Side-chain replacements in a minibinder against FliW

The target was the flagellar assembly factor FliW from Chloroflexota: MCPGVDRMEFEMRVTTTLLGAEETLEVSEEQIFAFEPGLGGFESLRRFALVREQDSPVEWLVSLEDPDVSFAVLEPFLFQADYAFELPDREVEALGMHEPGDAMIRCLLTLNEDPEQITANLLAPLVFSRRTHMARQMILSESTFSLRTKVFAAAAVEEPLRATA

The starting design was a 75-residue minibinder: LEKSPPFDPFRRRLAELFREMLRSNPEYKRAVREGVEGKGREGKSDWRITFANVMNWAPLPPGIREVIEEVFAED

Backbone model:
């Protein structure tokens, strides 16, 4: 037992407008991940805190660098039993992983007021390393996974009936 | 962090879907059971990413954990 070992306390404060008004969240270093490279469309934002809502499987990537930027994410395995892909050696090396269990997988959600209309991007999963706290977005270019997979298979849609405008 | 997100009905709907998958897909149920019991693959050189080989089974979300407990109590 090694009581009293002085360790840096790593609660950080993150300013965000996630709830509409600017507020501060306290996060631990274990929740912080560095994207290298940055997410598509947000390449200059590199550091995010992964925050879970109470009693929800939905998590949020909250930017440490821009309080107006956050993304809803979800583990794809909870609604897609056959979701699987190969992780190329270059990605394993870039993320510094030693075993598949080092990986955390999340997919970006596109939110909707109707839960049945919420979609997930299964084509471009986010891969987080528990070991290094690095993260990357991959593109599963050889798969048939969709950018807009409905989390709930509410309808087979050959042609959406949604109006333009 | 107090939120009133659109996700309260989403959470219930997702738990229902997960329960259906566990009950209707024997291979999925077996993989989940192996993960919960801590039966990882020895010498993990296969970088095929699946639920069973990347999920951290200890900190499951409450709704999902409850479904797993319910379904496996039936065994």
């Amino acid at each position: 037992m090694c009581p009293g070992v002085d360790r840096m306390e790593f609660e950080m404060r993150v300013t965000t407008t996630l709830l509409g008004a600017e507020e501060t969240l306290e996060v631990s270093e274990e929740q912080i991940f560095a994207f290298e490279p940055g997410l598509g469309g947000f390449e200059s934002l590199r550091r995010f805190a992964l925050v879970r809502e109470q009693d929800s499987p939905v998590e949020w990537l909250v930017s440490l660098e821009d309080p107006d930027v956050s993304f809803a994410v979800l583990e794809p395995f909870l609604f897609q039993a056959d979701y699987a892909f190969e992780l190329p050696d270059r990605e394993v090396e870039a993320l510094g992983m030693h075993e598949p269990g080092d990986a955390m997988i999340r997919c970006l959600l596109t939110l909707n007021e109707d839960p049945e209309q919420i979609t997930a991007n299964l084509l471009a999963p986010l891969v987080f390393s528990r070991r290094t706290h690095m993260a990357r977005q991959m593109i599963l270019s050889e798969s048939t996974f969709s950018l807009r997979t409905k989390v709930f298979a509410a309808a087979a849609v050959e042609e959406p009936l949604r109006a333009t405008a | 962090l107090e939120k009133s997100p659109p996700f309260d009905p989403f959470r219930r709907r997702l738990a229902e879907l997960f329960r259906e998958m566990l009950r209707s897909n024997p291979e999925y149920k077996r993989a989940v059971r192996e993960g919960v019991e801590g039966k990882g693959r020895e010498g993990k050189s296969d970088w095929r990413i699946t639920f069973a080989n990347v999920m951290n089974w200890a900190p499951l979300p409450p709704g999902i954990r409850e479904v797993i407990e319910e379904v496996f109590a039936e065994d």

The binder's first helix lay on a hydrophobic surface formed by target Val58, Leu74, Phe79 and Phe152. A long binder loop paired its backbone with target Phe85 and Leu87, then crossed target Phe77 and Pro100. All structures and changes in binding described here were computed by a model that scores predicted interfaces, and none was measured. Each candidate was made from the best design so far, the baseline, and compared with it.

1. P6D, R13D and M55G replaced a proline at the rim, an arginine salt-bridged to target Glu116, and a methionine lying against target Glu75. Predicted binding was weaker. Asp13 still met target Phe152 but lost the salt bridge, and Gly55 made no lasting contact. An acid facing target Glu116 may have added repulsion.

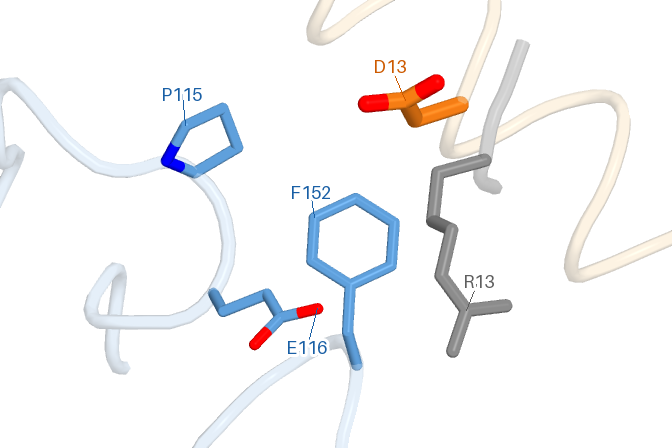
R13D beside target Pro115, Glu116 and Phe152, with the old side chain gray, the new one orange and target residues blue. Only one of the repeated predictions is pictured each time, with dashes for its possible hydrogen bonds; the description keeps to bonds found in a majority of the models.

2. R11K, F18W and M55Q changed an arginine hydrogen-bonded to the backbone of target Asp55, a phenylalanine grazing target Leu78, and the methionine by target Glu75. The candidate was inferior by the score. Trp18 and Gln55 made new hydrogen bonds, but Lys11 made none, and binder Tyr28 lost its bond to target Phe77 as the pose shifted. That displacement may have outweighed the gains.

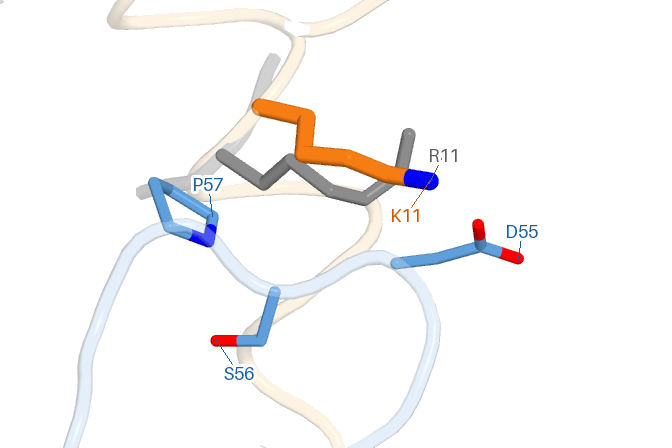
R11K near target Asp55, Ser56 and Pro57.

3. K44Q, D46L and T50L altered the long loop, where Lys44 skirted target His98, Asp46 sat near the like-charged target Glu86, and Thr50 brushed target Tyr83. The set was predicted to be very harmful. The binder could not be placed reliably, so no contacts explained the result.

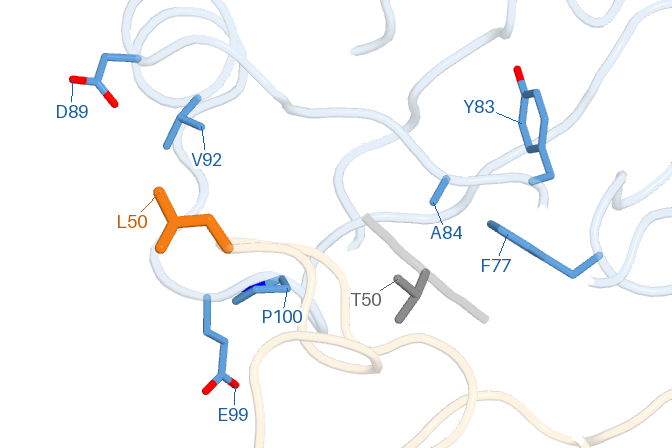
T50L laid onto the baseline pose, near target Phe77, Tyr83 and Ala84.

4. W47H, F51P and I64M replaced a tryptophan nestled among target Leu87, Val92, Met97 and Pro100, a phenylalanine on target Phe77, and an isoleucine on target Leu78. Predicted binding was much stronger, and this became the baseline. His47 covered less surface but kept the backbone bond to target Leu87 and added a hydrogen bond to target Asp89. Pro51 and Met64 retained their predecessors' partners. Proline may have stiffened the loop in a useful shape, though its effect was not isolated.

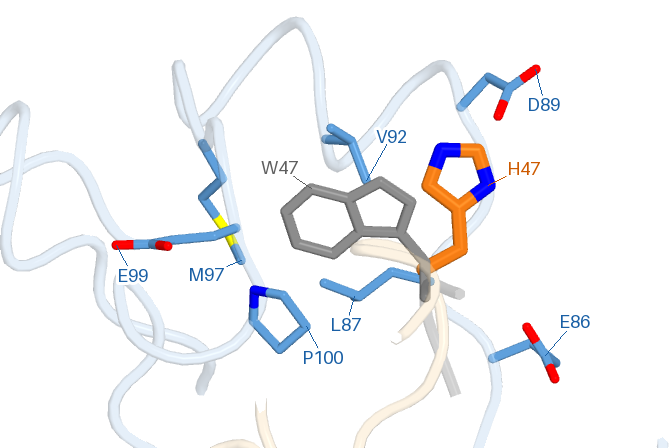
W47H among target Leu87, Asp89, Val92 and Pro100.

5. D46K, N53S and V54F changed loop residues that all touched target Pro100, with Val54 also reaching target Phe77 and Ala103. The replacements were predicted to be harmless, and the baseline stayed. Lys46 lay along target Val92, His98 and Glu99, Ser53 made only glancing contact, and Phe54 kept just target Phe77. Gains and losses perhaps cancelled.

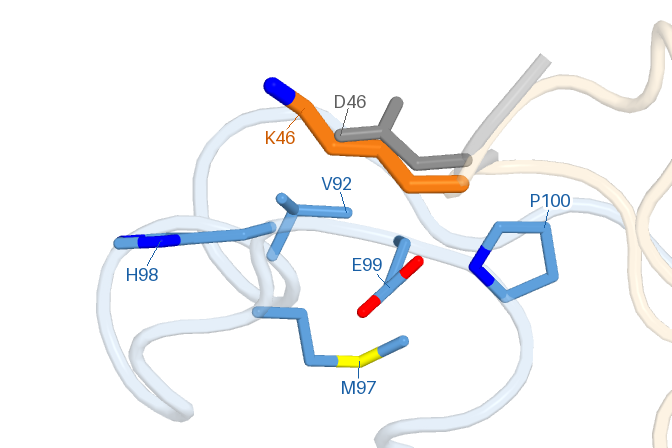
D46K beside target Val92, His98 and Glu99.

6. F10G, F18I and P62L replaced a ring seated among target Pro57, Val58, Ile118 and Phe152, another on target Leu78, and a proline against target Asp55. They were expected to reduce affinity sharply, and no dependable binding geometry emerged. Gly10 was a likely contributor, since glycine both vacates a hydrophobic site and tends to destabilize a helix.

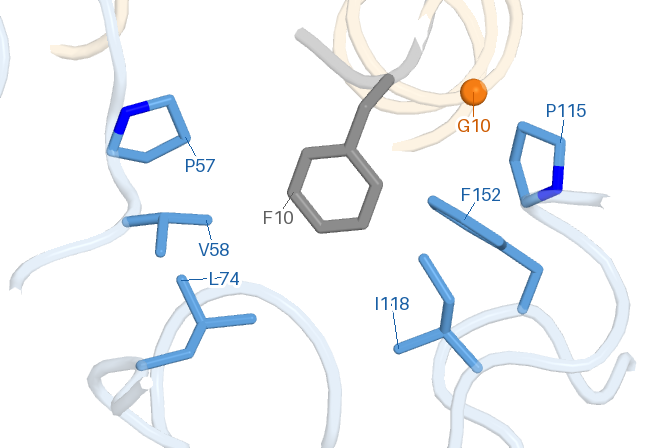
F10G laid onto the baseline pose, among target Val58, Ile118 and Phe152.

7. P5A, F18A and E20K changed a proline touching target Leu111 and Ile118, the ring on target Leu78, and a glutamate with no regular partner. Predicted binding was far weaker, and the binder's position became uncertain. The smaller alanines may have given up useful hydrophobic packing, although the charge reversal could also have mattered.

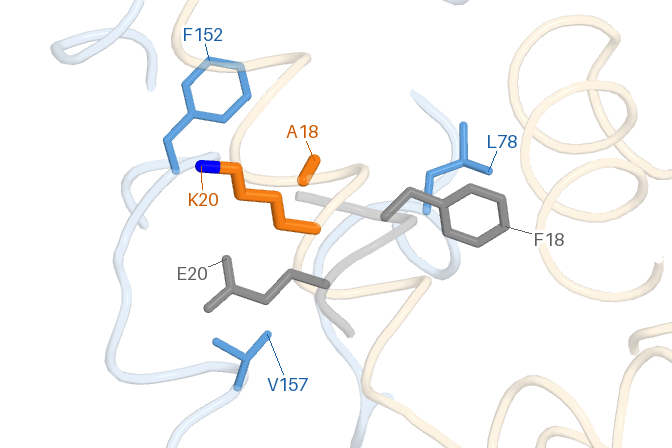
F18A and E20K laid onto the baseline pose, with target Leu78, Phe152 and Val157.

8. K3W, R13M and M21I replaced a lysine bonded to the backbone of target Thr17, the arginine paired with target Glu116, and a methionine spanning target Phe79 to Ala81. The candidate was about level by the score and was not kept. Trp3 met target Leu18, Leu19 and Trp60, Met13 lay on target Pro115 and Phe152, and Ile21 lost target Gln80. New nonpolar contact may have offset the missing salt bridge.

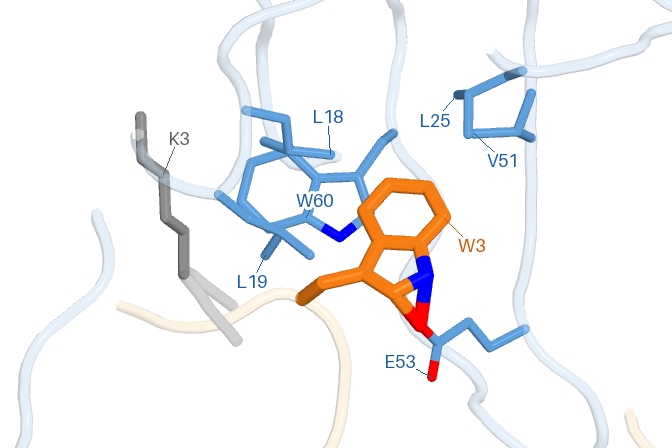
K3W near target Leu18, Leu19 and Trp60, with the old binder laid onto the new pose.

9. H47W, G63P and M64I changed the histidine bonded to target Asp89, a third-helix glycine without a steady contact, and the methionine on target Leu78. They were expected to enhance affinity and were carried forward. Trp47 regained its broad packing, Ile64 stayed on target Leu78, and Pro63 met target Asp55. This baseline differed from the start only by Pro51 and Pro63, so together they accounted for the net gain, possibly by restraining the backbone.

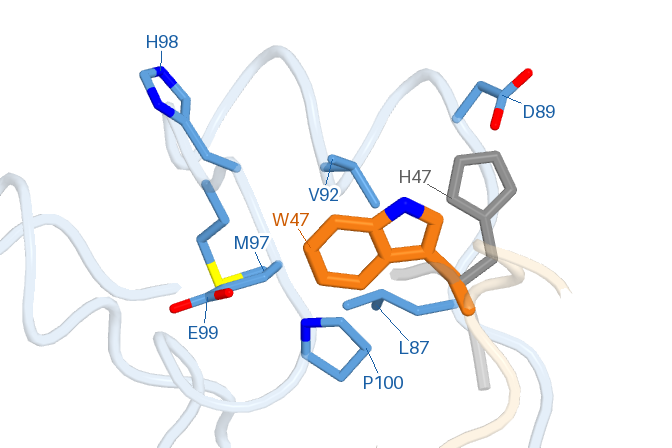
H47W among target Leu87, Val92, Met97 and Pro100.

10. S4R, P51W and V54W enlarged a serine with no settled partner and two loop residues resting on target Phe77. The result was far inferior by the score. Both tryptophans reached that ring, and Arg4 grazed target Trp60, but binder Asn53 lost target Pro100 and binder Met55 lost target Phe77. The added bulk probably crowded the loop.

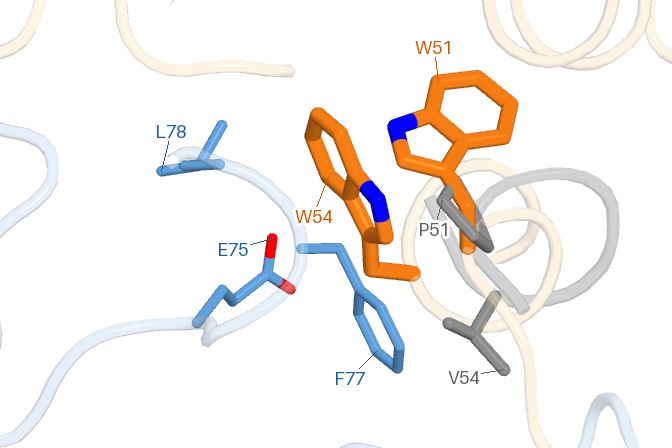
V54W and P51W near target Glu75, Phe77 and Leu78, with the old binder laid onto the new pose.

11. L14P, R41I and W47K replaced a leucine against target Pro57, Leu74, Leu78 and Phe152, an arginine skimming target Glu99, and the tryptophan beside target Val92. This was predicted to be severely harmful, and the model found no convincing placement. Proline plausibly disrupted the first helix, while lysine would poorly replace a broad aromatic face.

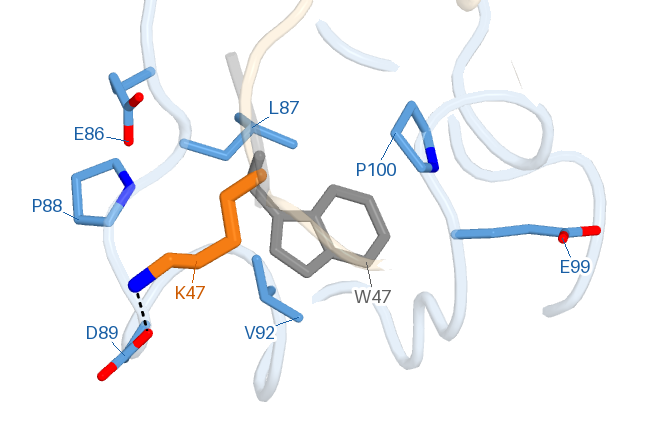
W47K with target Leu87, Asp89, Val92 and Pro100.

12. Y28F, P51D and P59N changed a tyrosine bonded to the backbone of target Phe77, the proline on that same residue, and a proline whose backbone bonded to target Arg52. Predicted binding was much weaker. Both hydrogen bonds disappeared, Phe28 having no hydroxyl to offer, and Asp51 put a charge against target Phe77. Any of these could have contributed.

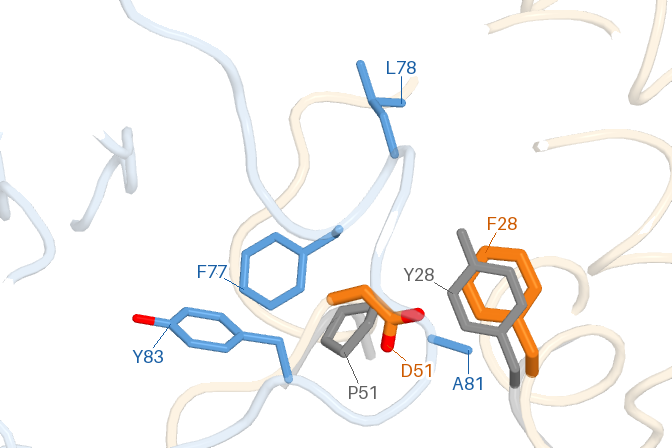
Y28F and P51D near target Phe77, Leu78, Ala81 and Tyr83.

13. K3R, F18M and D46F replaced a lysine whose backbone bonded to target Glu53, the ring on target Leu78, and an aspartate just reaching target Pro100. The combination was expected to reduce affinity. Arg3 lay on target Leu18 and Leu19 without that bond, Met18 kept target Leu78, and Phe46 found little to cover. The contacts gave no clear cause.

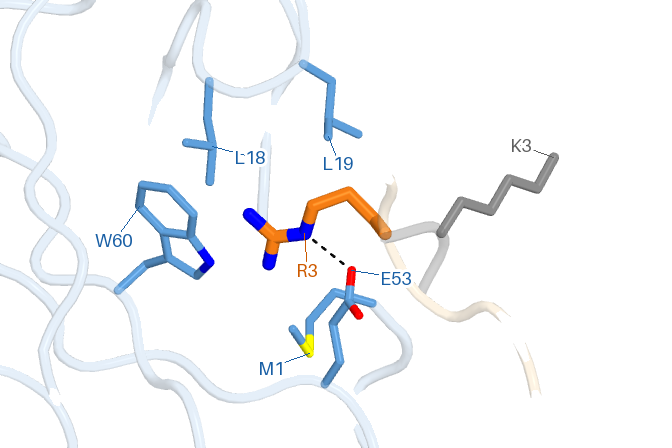
K3R beside target Leu18, Leu19 and Glu53.

14. W47H, V54L and P59S changed the tryptophan by target Met97, the valine between target Phe77 and Pro100, and the proline at target Arg52. By the score, the candidate was inferior. Leu54 reached target Ala103 and Ile105, and Ser59 bonded to target Arg130. His47, however, gave up packing without bonding to target Asp89 this time, which may have tipped the balance.

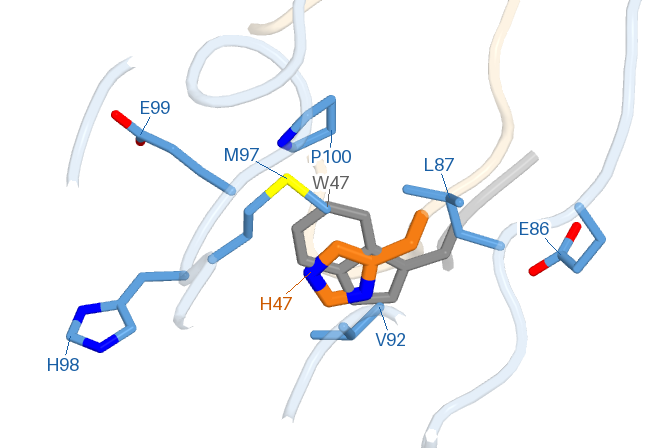
W47H near target Leu87, Val92, Met97 and Pro100.

15. R41F, P51Y and N56Q replaced the proline on target Phe77 and two residues loosely touching target Gly101. A large reduction in affinity was expected. Phe41 gained target Pro100, Tyr51 kept target Phe77, and Gln56 remained peripheral, while binder Pro61 lost target Asp55. These modest changes explained little, but losing the stiffness of Pro51 would fit the other variants there.

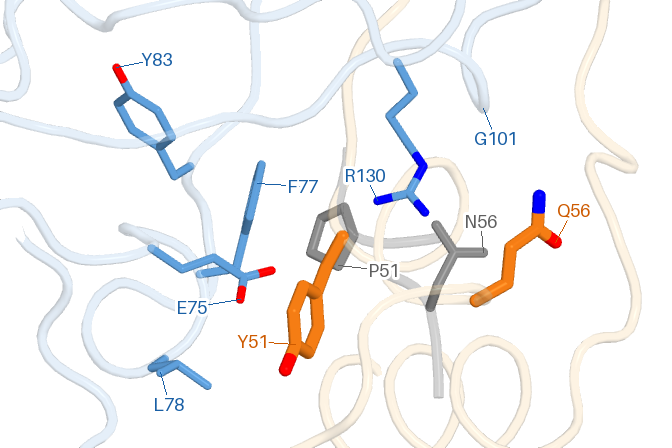
P51Y and N56Q with target Phe77, Gly101 and Arg130.

16. R11D, L17Y and P59D changed an arginine on target Pro57, a leucine against target Phe79, Phe152 and Ala155, and the proline bonded to target Arg52. They were predicted to be helpful and entered the baseline. Asp11 hydrogen-bonded to target Ser56, and Tyr17 kept both aromatic partners while bonding to the backbone of target Ala153. Asp59 retained the backbone bond and added a salt bridge to target Arg130. The gain probably came from adding polar bonds while preserving most packing, though no replacement could be credited alone.

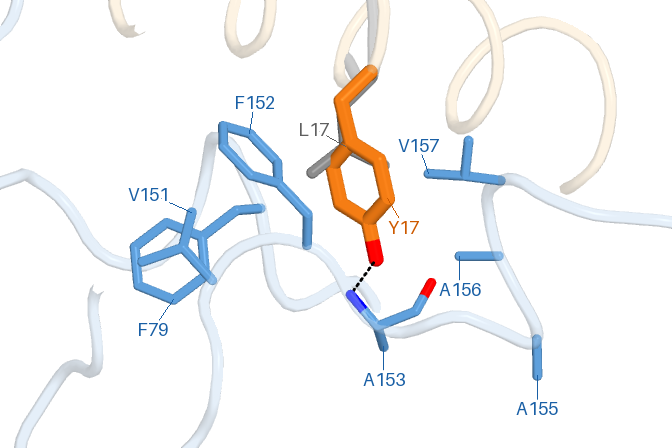
L17Y among target Phe79, Phe152 and Ala153.

17. Y17R, W47H and N53G replaced the tyrosine bonded to target Ala153 and two loop residues touching target Pro100. Predicted binding was essentially unchanged, so the baseline stood. Arg17 lay on the same aromatic rings and bonded to the backbones of target Phe79 and Ala153, His47 bonded to target Asp89, and Gly53 made little contact. The extra hydrogen bonds may have compensated for lost packing.

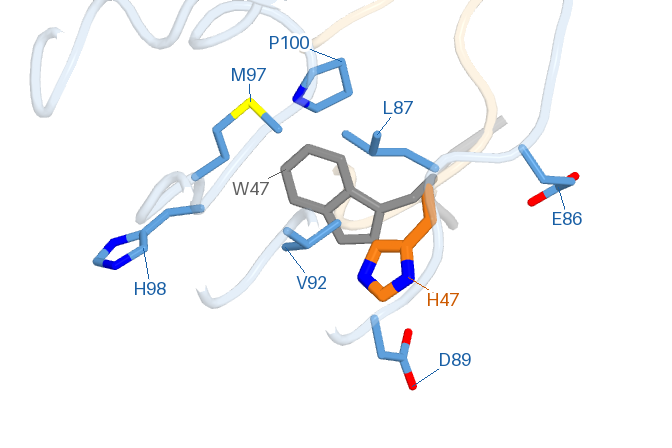
W47H beside target Leu87, Asp89 and Val92.

The best design was candidate 16, which carried R11D, L17Y, F51P, P59D and G63P and was far superior to the start by the score: LEKSPPFDPFDRRLAEYFREMLRSNPEYKRAVREGVEGKGREGKSDWRITPANVMNWADLPPPIREVIEEVFAED

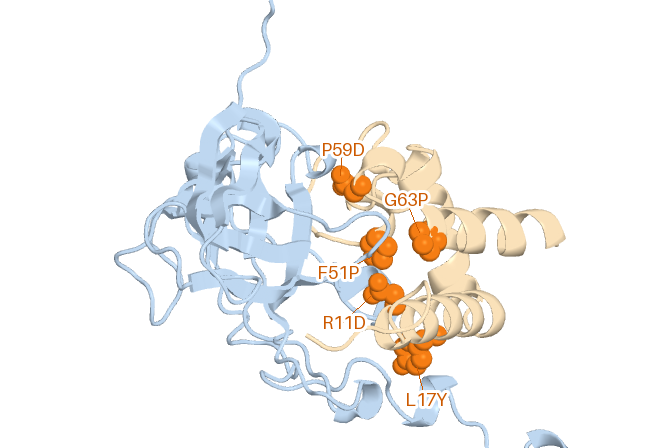
The final complex, with the target pale blue, the binder pale orange and side chains that differ from the start as orange spheres.

Because replacements came in groups, preferences at single positions remained inferences. On the binder's first helix, the predictions favored a hydrophobic face of Phe10, Leu14, Phe18 and Met21 over target Leu74, Leu78, Phe79 and Phe152. Binder position 17 suited a side chain able both to pack and to donate a hydrogen bond, such as tyrosine or arginine. At the rim they favored matched polar groups: Asp11 for target Ser56, Arg13 for target Glu116, Asp59 for target Arg130, and the Tyr28 hydroxyl for the backbone of target Phe77.

In the binder's long loop, the predictions favored backbone pairing through Trp47 and Ile49, with histidine apparently tolerable at 47 when it bonded to target Asp89. They also favored Pro51 on target Phe77, together with Pro63 in the following helix. They disfavored designs that put an aromatic or acidic residue at binder position 51, replaced Phe18, removed the Tyr28 hydroxyl, set an acid opposite target Glu116, or introduced glycine or proline into the first helix's binding face.